# Design review: a nanobody against a TetR-family transcriptional regulator from Bacillota

Target sequence: MRHKDENKNENIFNATIQLINEIGLAETSMSKIAKKAKVSASTIYVYFENKEDLLNKLYLNVKKMMTEAIFNNFDASLSLQEAFENSLRKFVEFTLANKDYFLFIEQFQNSPLLNKISRDEITDICEPLYSLFEKGKKQHVFKQVDTNLLAIFTLQPLMQFVKEHFNGTTTINEANLNKVIQMSWDAIKA

Starting nanobody: QVQLVESGGGLVQPGGSLRLSCAASGFTLSNALMNWYRQVPGQGLEWVTSINTKGSTKYADSVKGRFTVSRDNPKSTVSLQMNSLKPEDTGVYYCMARLVTPTLTAHWGQGTQVTVSS

Structure prediction before any mutation:
């Protein structure tokens, strides 16, 4: 029973992402999602209360997949700098391999539809990244500022870099990725 | 005036058990993601475990199956049950509250020493 529900949720999620990337967040509706997913409208409402509920659960799922891709099998022998740089490389690798997920994150993270319950859960999902920042602050390797500022200067330039790759403005290669990662390190180091 | 006070540390033989407690004041415990970290000699700060506002738990691989974290929101306490202790578990254990706010503010306790030694 639970496995069957997970498969239908995954099918609905995939259809939702495809629609958002084709017609945008505002034009995507529960009925269009049901049609794309090849399920009845009543079936969608068994799993999701409304569009907001679906989008929040989808966002949590994608953030969890991304964090797992970055931090699963993490090499504990890495120095703080190596761990930081490796995490940024894995972030870029995930987004390059998962364009549709990246584009959804980019659109939804600043949407008024993202609710407080999901923001609480995002904090938990992202704790592996925040623990790197806490370690660096305790060791006085990083600037003594709020953790959200460290996250902003670490991730937002990378997200913009990936966005420009996907829109054709630039092409990510080893050399320019190395430069962006070094700039992020320089921005947060003490 | 947020305060976190750890207790229950001490000297224990390998294979033994300890129960750490973290008493929280100055904020509503139910609104915080609670963590245990440890400072291991010769190594930096290490994340050990967390328990979120819904009671869901996560553990570092090095402690899975041996450590259990719990929270008692009415008593404003978080506990860490540590079983099958190893010399590698020696360190100063810190309770940390991450408030779910835009700043992602972390509040730290002063720590309690755990020493696992024959």
């Amino acid at each position: 029973m639970r496995h069957k529900d997970e498969n239908k949720n995954e099918n609905i999620f995939n259809a939702t992402i495809q629609l958002i990337n084709e017609i945008g967040l505002a034009e995507t509706s529960m009925s269009k999602i049901a049609k794309k997913a090849k399920v009845s409208a009543s079936t969608i409402y068994v799993y999701f209360e409304n569009k907001e509920d679906l989008l929040n659960k989808l966002y949590l799922n994608v953030k969890k997949m991304m964090t797992e891709a970055i931090f699963n099998n993490f090499d504990a022998s890495l120095s703080l700098q190596e761990a930081f740089e490796n995490s940024l490389r894995k972030f870029v690798e995930f987004t390059l391999a998962n364009k549709d997920y990246f584009l959804f994150i980019e659109q939804f993270q600043n949407s008024p539809l993202l609710n407080k319950i999901s923001r609480d859960e995002i904090t938990d999902i992202c704790e592996p990244l925040y623990s790197l920042f806490e370690k660096g602050k305790k060791q006085h390797v990083f600037k003594q500022v709020d953790t959200n500022l460290l996250a902003i200067f670490t991730l937002q330039p990378l997200m913009q870099f990936v966005k420009e790759h996907f829109n054709g403005t630039t092409t990510i290669n080893e050399a320019n990725l190395n430069k962006v990662i070094q700039m992020s390190w320089d921005a947060i180091k003490a | 005036q947020v305060q976190l006070v750890e207790s229950g540390g001490g000297l224990v033989q390998p294979g033994g058990s300890l129960r750490l407690s973290c008493a929280a004041s100055g904020f509503t415990l139910s609104n915080a993601l609670m963590n245990w970290y440890r400072q291991v000699p010769g190594q930096g700060l290490e994340w050990v475990t967390s328990i979120n506002t819904k009671g869901s738990t996560k553990y570092a691989d090095s402690v899975k199956g041996r450590f259990t974290v719990s929270r008692d929101n009415p008593k404003s306490t978080v506990s860490l049950q540590m079983n099958s202790l190893k010399p590698e578990d020696t360190g100063v254990y810190y309770c940390m509250a991450r408030l779910v706010t835009p700043t992602l503010t972390a509040h730290w306790g002063q720590g309690t020493q755990v020493t696992v030694s024959s």

The site was a mostly helical surface rich in acidic residues, including target Asp120, Glu121, Asp124, Glu127 and Glu134. In the starting design, the binder's CDR1 and CDR2 loops gathered around target Asp124, while CDR3 reached from target Asp120 to Tyr130 and Asn148, its Arg98 forming salt bridges with target Glu127 and Glu134. The binder's framework covered target Ser131, Glu134, Lys135 and Lys138. Numbering is sequential along each chain and follows no antibody scheme.

All structures and outcomes here were computed predictions, and none was checked by experiment. Each variant was built on the best design so far, the incumbent, and compared with it.

## 1. K58Y

According to the structural model, K58Y greatly decreased binding. In the starting design, Lys58 of CDR2 formed a salt bridge with target Asp124 and a hydrogen bond to its backbone. With tyrosine there, the binder could not be placed reliably. Removing a positive charge beside an acidic surface was a plausible cause. The starting design remained the incumbent.

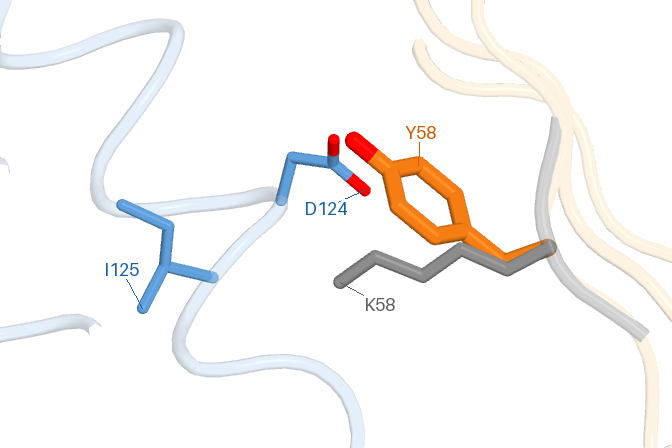
K58Y laid onto the incumbent's pose, with the old side chain in gray, the new one in orange, and target Asp124 and Ile125 in blue. Only one of the repeated predictions is pictured each time, with dashes for its possible hydrogen bonds; the description keeps to bonds found in a majority of the models.

## 2. T103N and L104I

The predicted consequence of T103N with L104I, both in CDR3, was weakened binding. Binder Thr103 had touched target Asp146 and shared a backbone hydrogen bond with target Asn148, whereas Asn103 found no lasting partner. Binder Ile104 kept the leucine's contacts with target Tyr130 and Asn148 but lost Thr147. This end of the loop appeared to have loosened, and the pair was dropped.

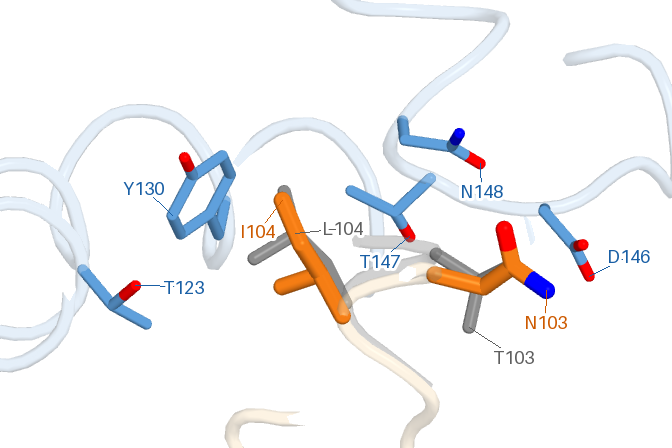
T103N and L104I near target Tyr130, Asp146, Thr147 and Asn148.

## 3. L33F and N35F

With L33F and N35F in CDR1, the binder was modelled as much looser than the incumbent, which stayed. Binder Leu33 had rested against target Thr123 and Asp124, and binder Asn35 only grazed target Glu127. The variant gave no dependable binding geometry. Two nonpolar rings may have crowded this polar surface while offering its carboxylates no hydrogen bonds.

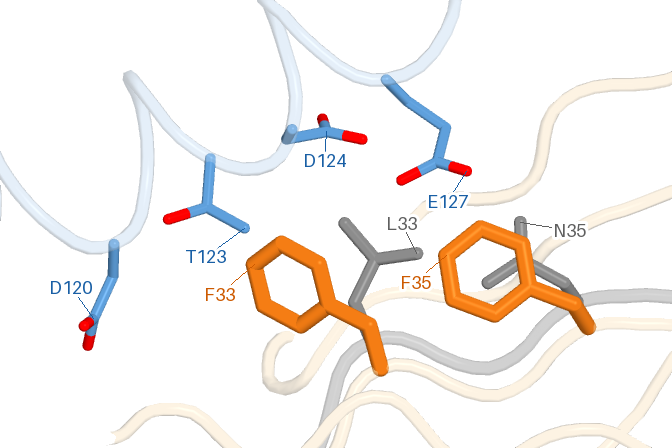
L33F and N35F beside target Asp120, Thr123, Asp124 and Glu127.

## 4. N35Y and N52Y

N35Y with N52Y was expected to weaken the complex severely. Asn52 in CDR2 had lain against target Asp124 and hydrogen-bonded to it, while Asn35 in CDR1 hardly reached target Glu127. Tyrosine can also donate a hydrogen bond, but from much farther out, so poor fit was a possible explanation. No trustworthy pose emerged to confirm it, and neither change was kept.

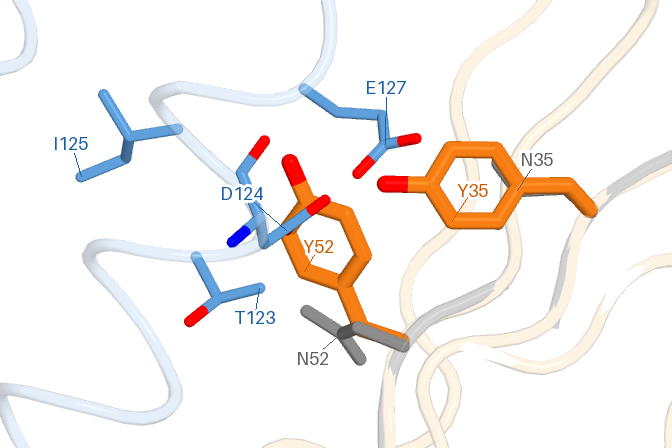
N35Y and N52Y laid onto the incumbent's pose, with target Thr123, Asp124, Ile125 and Glu127.

## 5. L33Y and M96Y

L33Y with M96Y came out a loser for predicted binding. Tyr33 in CDR1 met target Asp124 and Glu127, where leucine had met Thr123 and Asp124. In CDR3, Tyr96 hydrogen-bonded to target Glu127 and leaned on Glu134, both of which methionine had only brushed.

Elsewhere, binder Arg98 traded close packing against target Glu134 for a hydrogen bond to the Tyr130 backbone, and binder Lys58 lost its salt bridge and hydrogen bond to target Asp124. That loss may have outweighed the local gains. The incumbent stood.

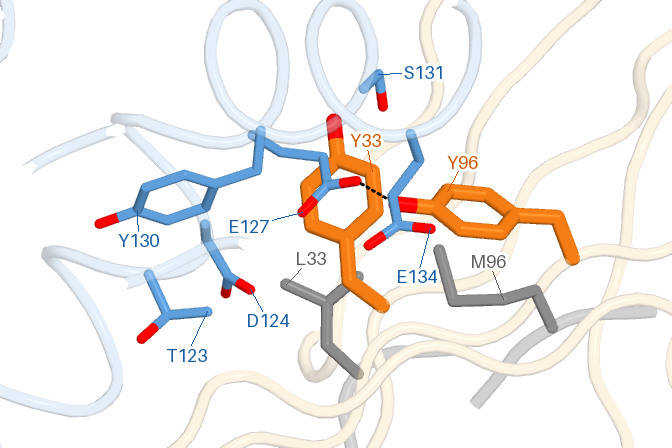
L33Y and M96Y among target Asp124, Glu127, Tyr130 and Glu134.

## 6. L33N and V100T

When L33N and V100T were made together, predicted binding went up. Asn33 in CDR1 exchanged the leucine's contacts with target Thr123 and Asp124 for a hydrogen bond to the backbone of target Asp120. Thr100 in CDR3 kept valine's contact with that aspartate, added a hydrogen bond to it and reached target Thr123. Binder Asn35 also settled against target Glu127, and framework Tyr37 and Leu45 against target Glu134.

Both changes supplied hydrogen-bond donors with little change in size, which probably suited this acidic helix. The variant became the incumbent.

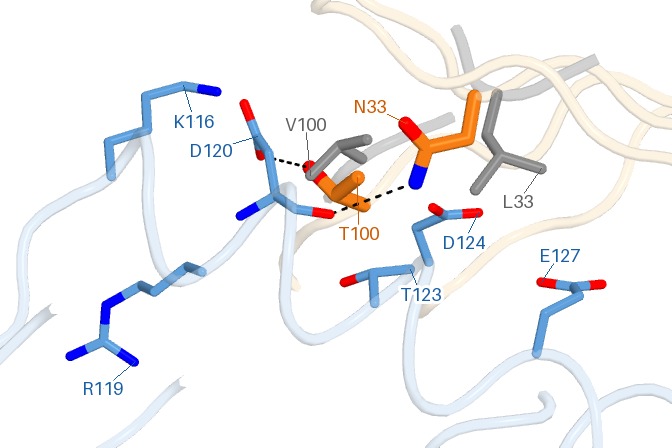
L33N and V100T with target Asp120, Thr123, Asp124 and Glu127.

## 7. K54L and L104I

In the model, K54L with L104I increased binding, and both were carried forward. Lys54 in CDR2 had only skimmed target Ile117 and Glu121 in the incumbent, while leucine sat against both. Ile104 in CDR3 retained target Tyr130, Thr147 and Asn148 but gave up Thr123. Binder Thr53 gained contact with target Asp120, although binder Arg98, Pro102 and Thr103 shed interactions with target Glu134, Asn148 and Asp146, respectively.

The hydrophobic pairing of binder Leu54 with target Ile117 was a reasonable explanation, but neither change was tested alone.

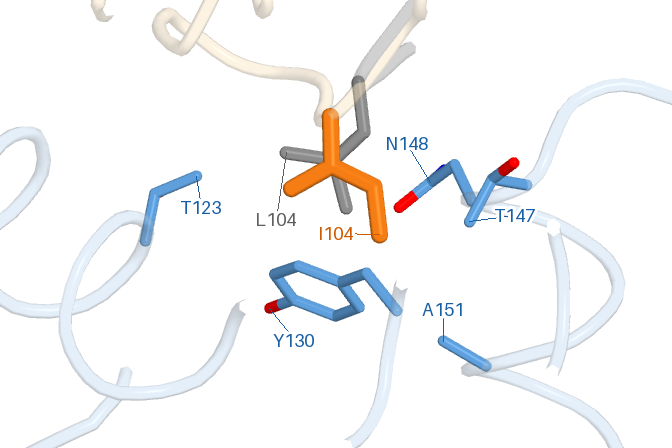
L104I with target Thr123, Tyr130, Thr147, Asn148 and Ala151.

## 8. N33K and K58H

The computed result of N33K with K58H was far weaker binding, and the pair was discarded. Binder Asn33 had hydrogen-bonded to the backbone of target Asp120, and binder Lys58 had paired with target Asp124. The variant's placement was uncertain. Histidine is shorter than lysine and mostly uncharged, and a new lysine in CDR1 apparently could not compensate.

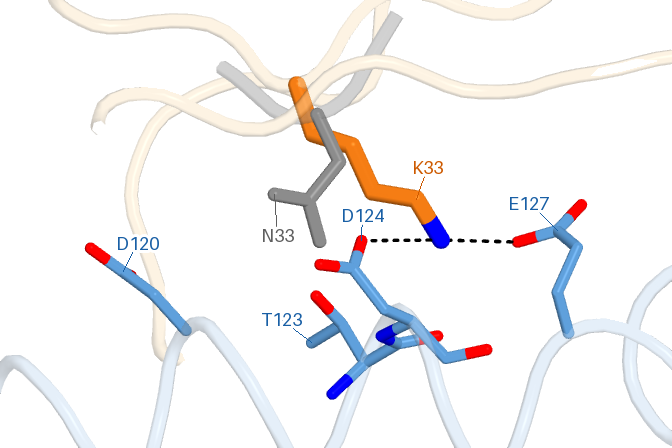
N33K near target Asp120, Thr123, Asp124 and Glu127.

## 9. T100V and I104L

T100V and I104L, which restored two starting CDR3 residues, gave a binder predicted to be looser than the incumbent. Binder Val100 still touched target Asp120 but lost the hydrogen bond and the contact with target Thr123. Binder Leu104 met the same residues as isoleucine. Binder Thr103 regained its backbone bond to target Asn148, while binder Thr53 and Lys58 lost packing against target Asp120 and Asp124, respectively. The contacts hinted at the missing hydroxyl without isolating it. Thr100 and Ile104 stayed in the binder.

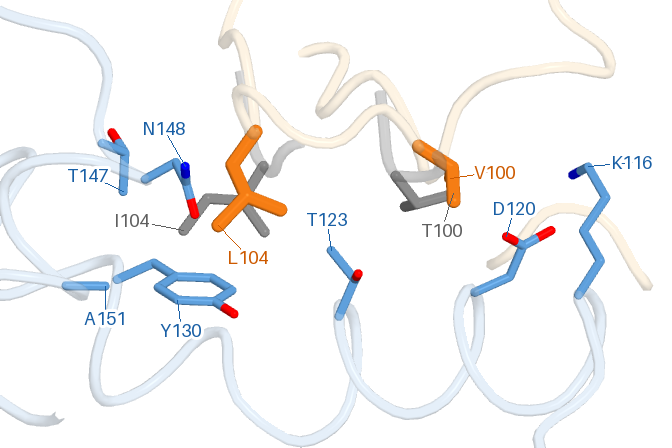
T100V and I104L with target Asp120, Thr123, Tyr130, Thr147 and Asn148.

## 10. T53Y and T100Y

T53Y with T100Y was expected to destabilize the complex greatly. Thr53 in CDR2 and Thr100 in CDR3 had converged on target Asp120, each hydrogen-bonding to it. With tyrosines, the model found no convincing arrangement. The hydroxyls remained, but on rings probably too long and bulky for the same approach. Both threonines were retained.

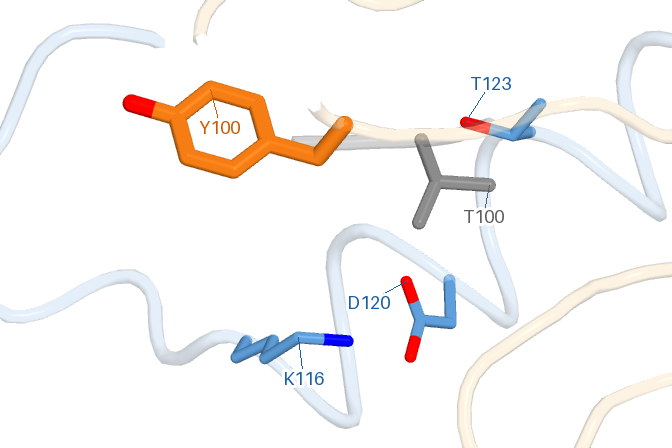
T100Y laid onto the incumbent's pose, with target Lys116, Asp120 and Thr123.

## 11. N33I and I104G

N33I with I104G was a heavy loser for modelled binding and was set aside. Isoleucine in CDR1 lacked the amide of binder Asn33, which had bonded to target Asp120. Glycine in CDR3 left no side chain to cover target Tyr130, Thr147 and Asn148, and may have made the loop more flexible. Either loss could have mattered, but the complex was too uncertain to inspect.

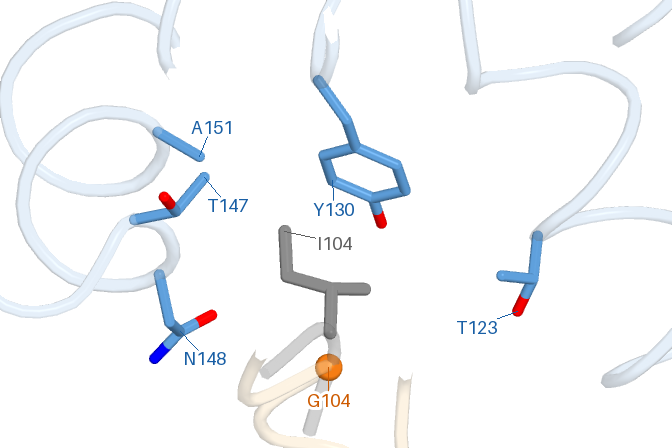
I104G beside target Tyr130, Thr147, Asn148 and Ala151.

## 12. T53R and T100R

With T53R and T100R, predicted binding fell sharply. Both binder threonines that had bonded to target Asp120 were replaced, and no reliable pose resulted. Arginine complements aspartate in charge but needs far more room. Together with the tyrosine pair, this suggested a size limit at one or both positions. The incumbent was unchanged.

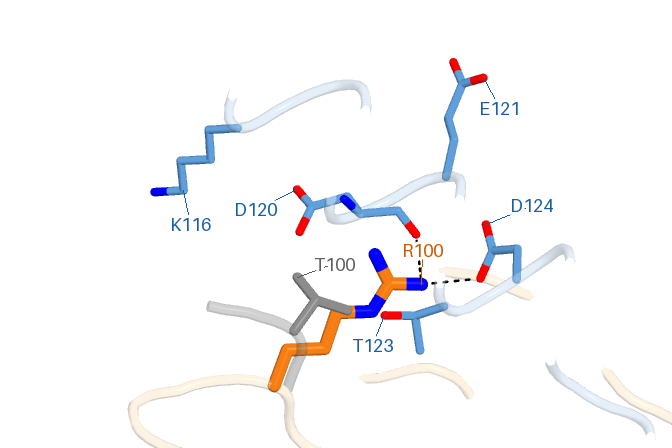
T100R near target Lys116, Asp120, Glu121, Thr123 and Asp124.

## 13. T53N and K58N

According to the model, T53N with K58N, both in CDR2, greatly reduced binding. Binder Asn53 hydrogen-bonded to target Asp120 and binder Asn58 to target Asp124, but neither nestled against its partner as before. The salt bridge at position 58 was gone, and binder Thr100 lost contact with target Thr123. Neutral hydrogen bonds seemed a poor substitute for charge pairing and close fit, and the pair was not kept.

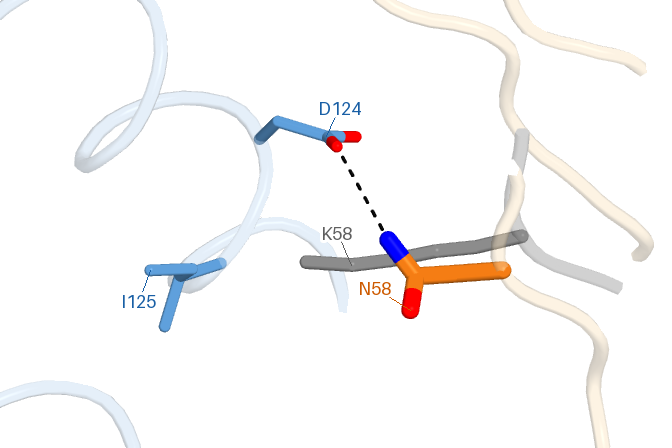
K58N with target Asp124 and Ile125.

## 14. S50G and K58Y

The predicted effect of S50G with K58Y, again in CDR2, was much weaker binding. Glycine removed the hydrogen bond from binder Ser50 to target Asp124. Binder Tyr58 lay against target Asp124 and Ile125 and hydrogen-bonded to Glu121, but could not replace lysine's salt bridge. Binder Thr53 and Arg98 also lost packing against target Asp120 and Thr123, respectively. As in variant 1, removing the charge plausibly contributed. The incumbent held.

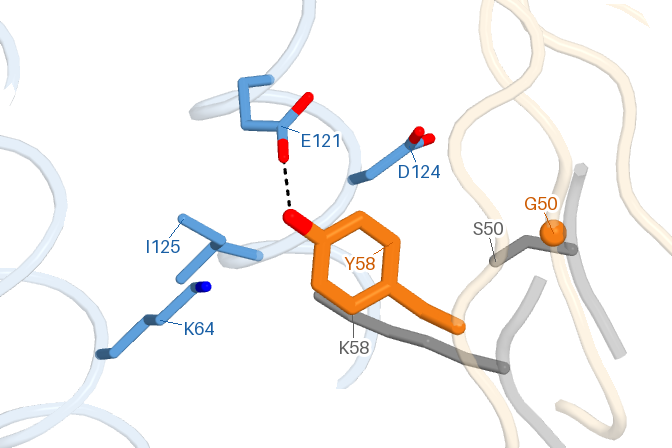
S50G and K58Y with target Lys64, Glu121, Asp124 and Ile125.

## 15. T100V and T101D

With T100V and T101D in CDR3, the binder was computed to be looser than the incumbent. Binder Thr101 had scarcely reached target Lys116, whereas Asp101 formed a salt bridge with target Arg119. Binder Val100 still touched target Asp120 and Thr123 but made no hydrogen bond, and binder Thr53 lost packing against that aspartate. The echo of variant 9 suggested that the hydroxyl mattered, although adding an acid near an acidic surface may also have hurt. Neither change was adopted.

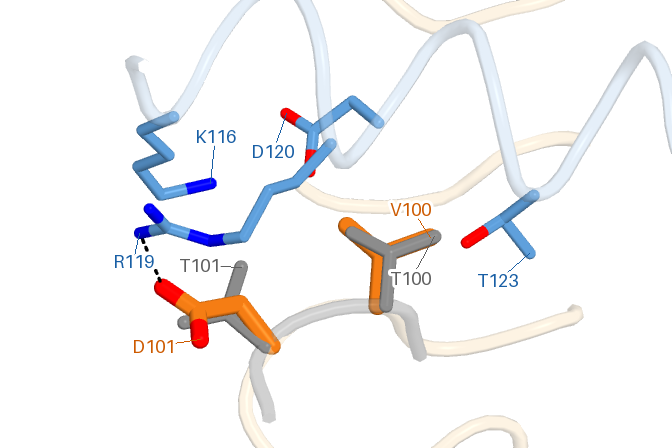
T100V and T101D near target Lys116, Arg119, Asp120 and Thr123.

## 16. K58R

K58R was expected to strengthen the complex, and this variant became the incumbent. Arg58 in CDR2 preserved the salt bridge with target Asp124 while its packing shifted from that residue to target Ile125. Binder Leu54 lost contact with target Glu121. Because the change came alone, the gain belonged to it. Arginine's longer reach and broad, flat head probably let it serve the acid and its hydrophobic neighbor together.

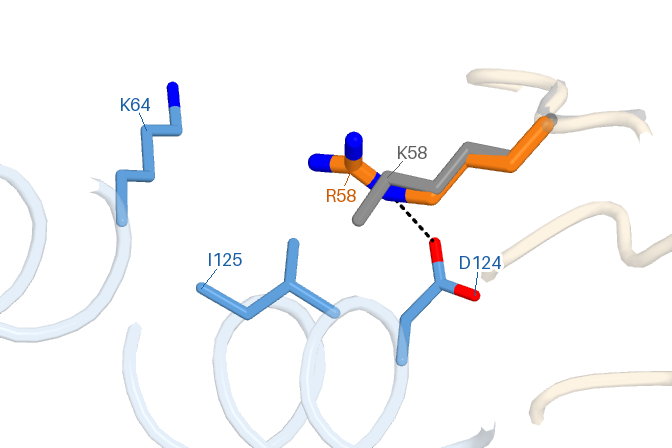
K58R with target Lys64, Asp124 and Ile125.

## The resulting design

Variant 16 was the best overall. It carried L33N, K54L, K58R, V100T and L104I, and was predicted to bind far better than the starting design, with a confidently modelled interface.

Final sequence: QVQLVESGGGLVQPGGSLRLSCAASGFTLSNANMNWYRQVPGQGLEWVTSINTLGSTRYADSVKGRFTVSRDNPKSTVSLQMNSLKPEDTGVYYCMARLTTPTITAHWGQGTQVTVSS

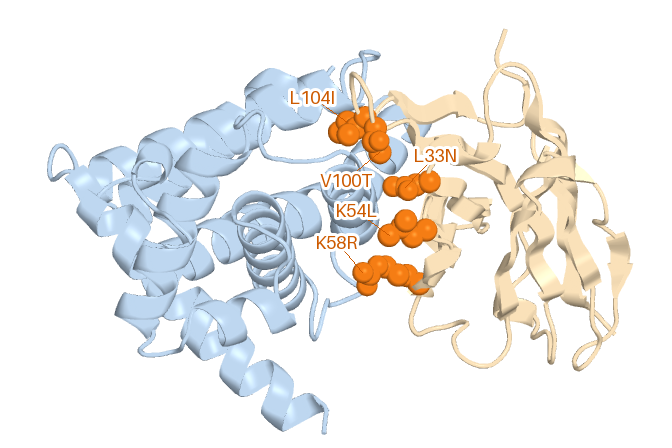
The whole final complex, with the target in pale blue, the binder in pale orange and the side chains that differ from the start as orange spheres.

## What this target wanted from a binder

The predictions most clearly favored a positive charge at binder position 58, facing target Asp124, with arginine ahead of lysine. They also favored compact hydrogen-bond donors: binder Ser50 and Asn52 at target Asp124, and binder Asn33, Thr53 and Thr100 around target Asp120. Aliphatic side chains appeared to suit the flanks, with binder Leu54 on target Ile117 and binder Ile104 on target Tyr130, Thr147 and Asn148. Apart from position 58, these preferences rested on paired changes.

Binder Arg98 bridged target Glu127 and Glu134, supported by framework residues including Tyr37, Leu45, Trp47 and Trp108, though none of these was varied.

The predictions disfavored neutral residues at binder position 58, and pairs of changes that put aromatic rings at 33, 35 or 52, placed tyrosine or arginine at 53 and 100, or stripped the side chain from 50 or 104. On this acidic surface, they favored keeping the close polar fit around target Asp120 and Asp124 over trading it for new contacts.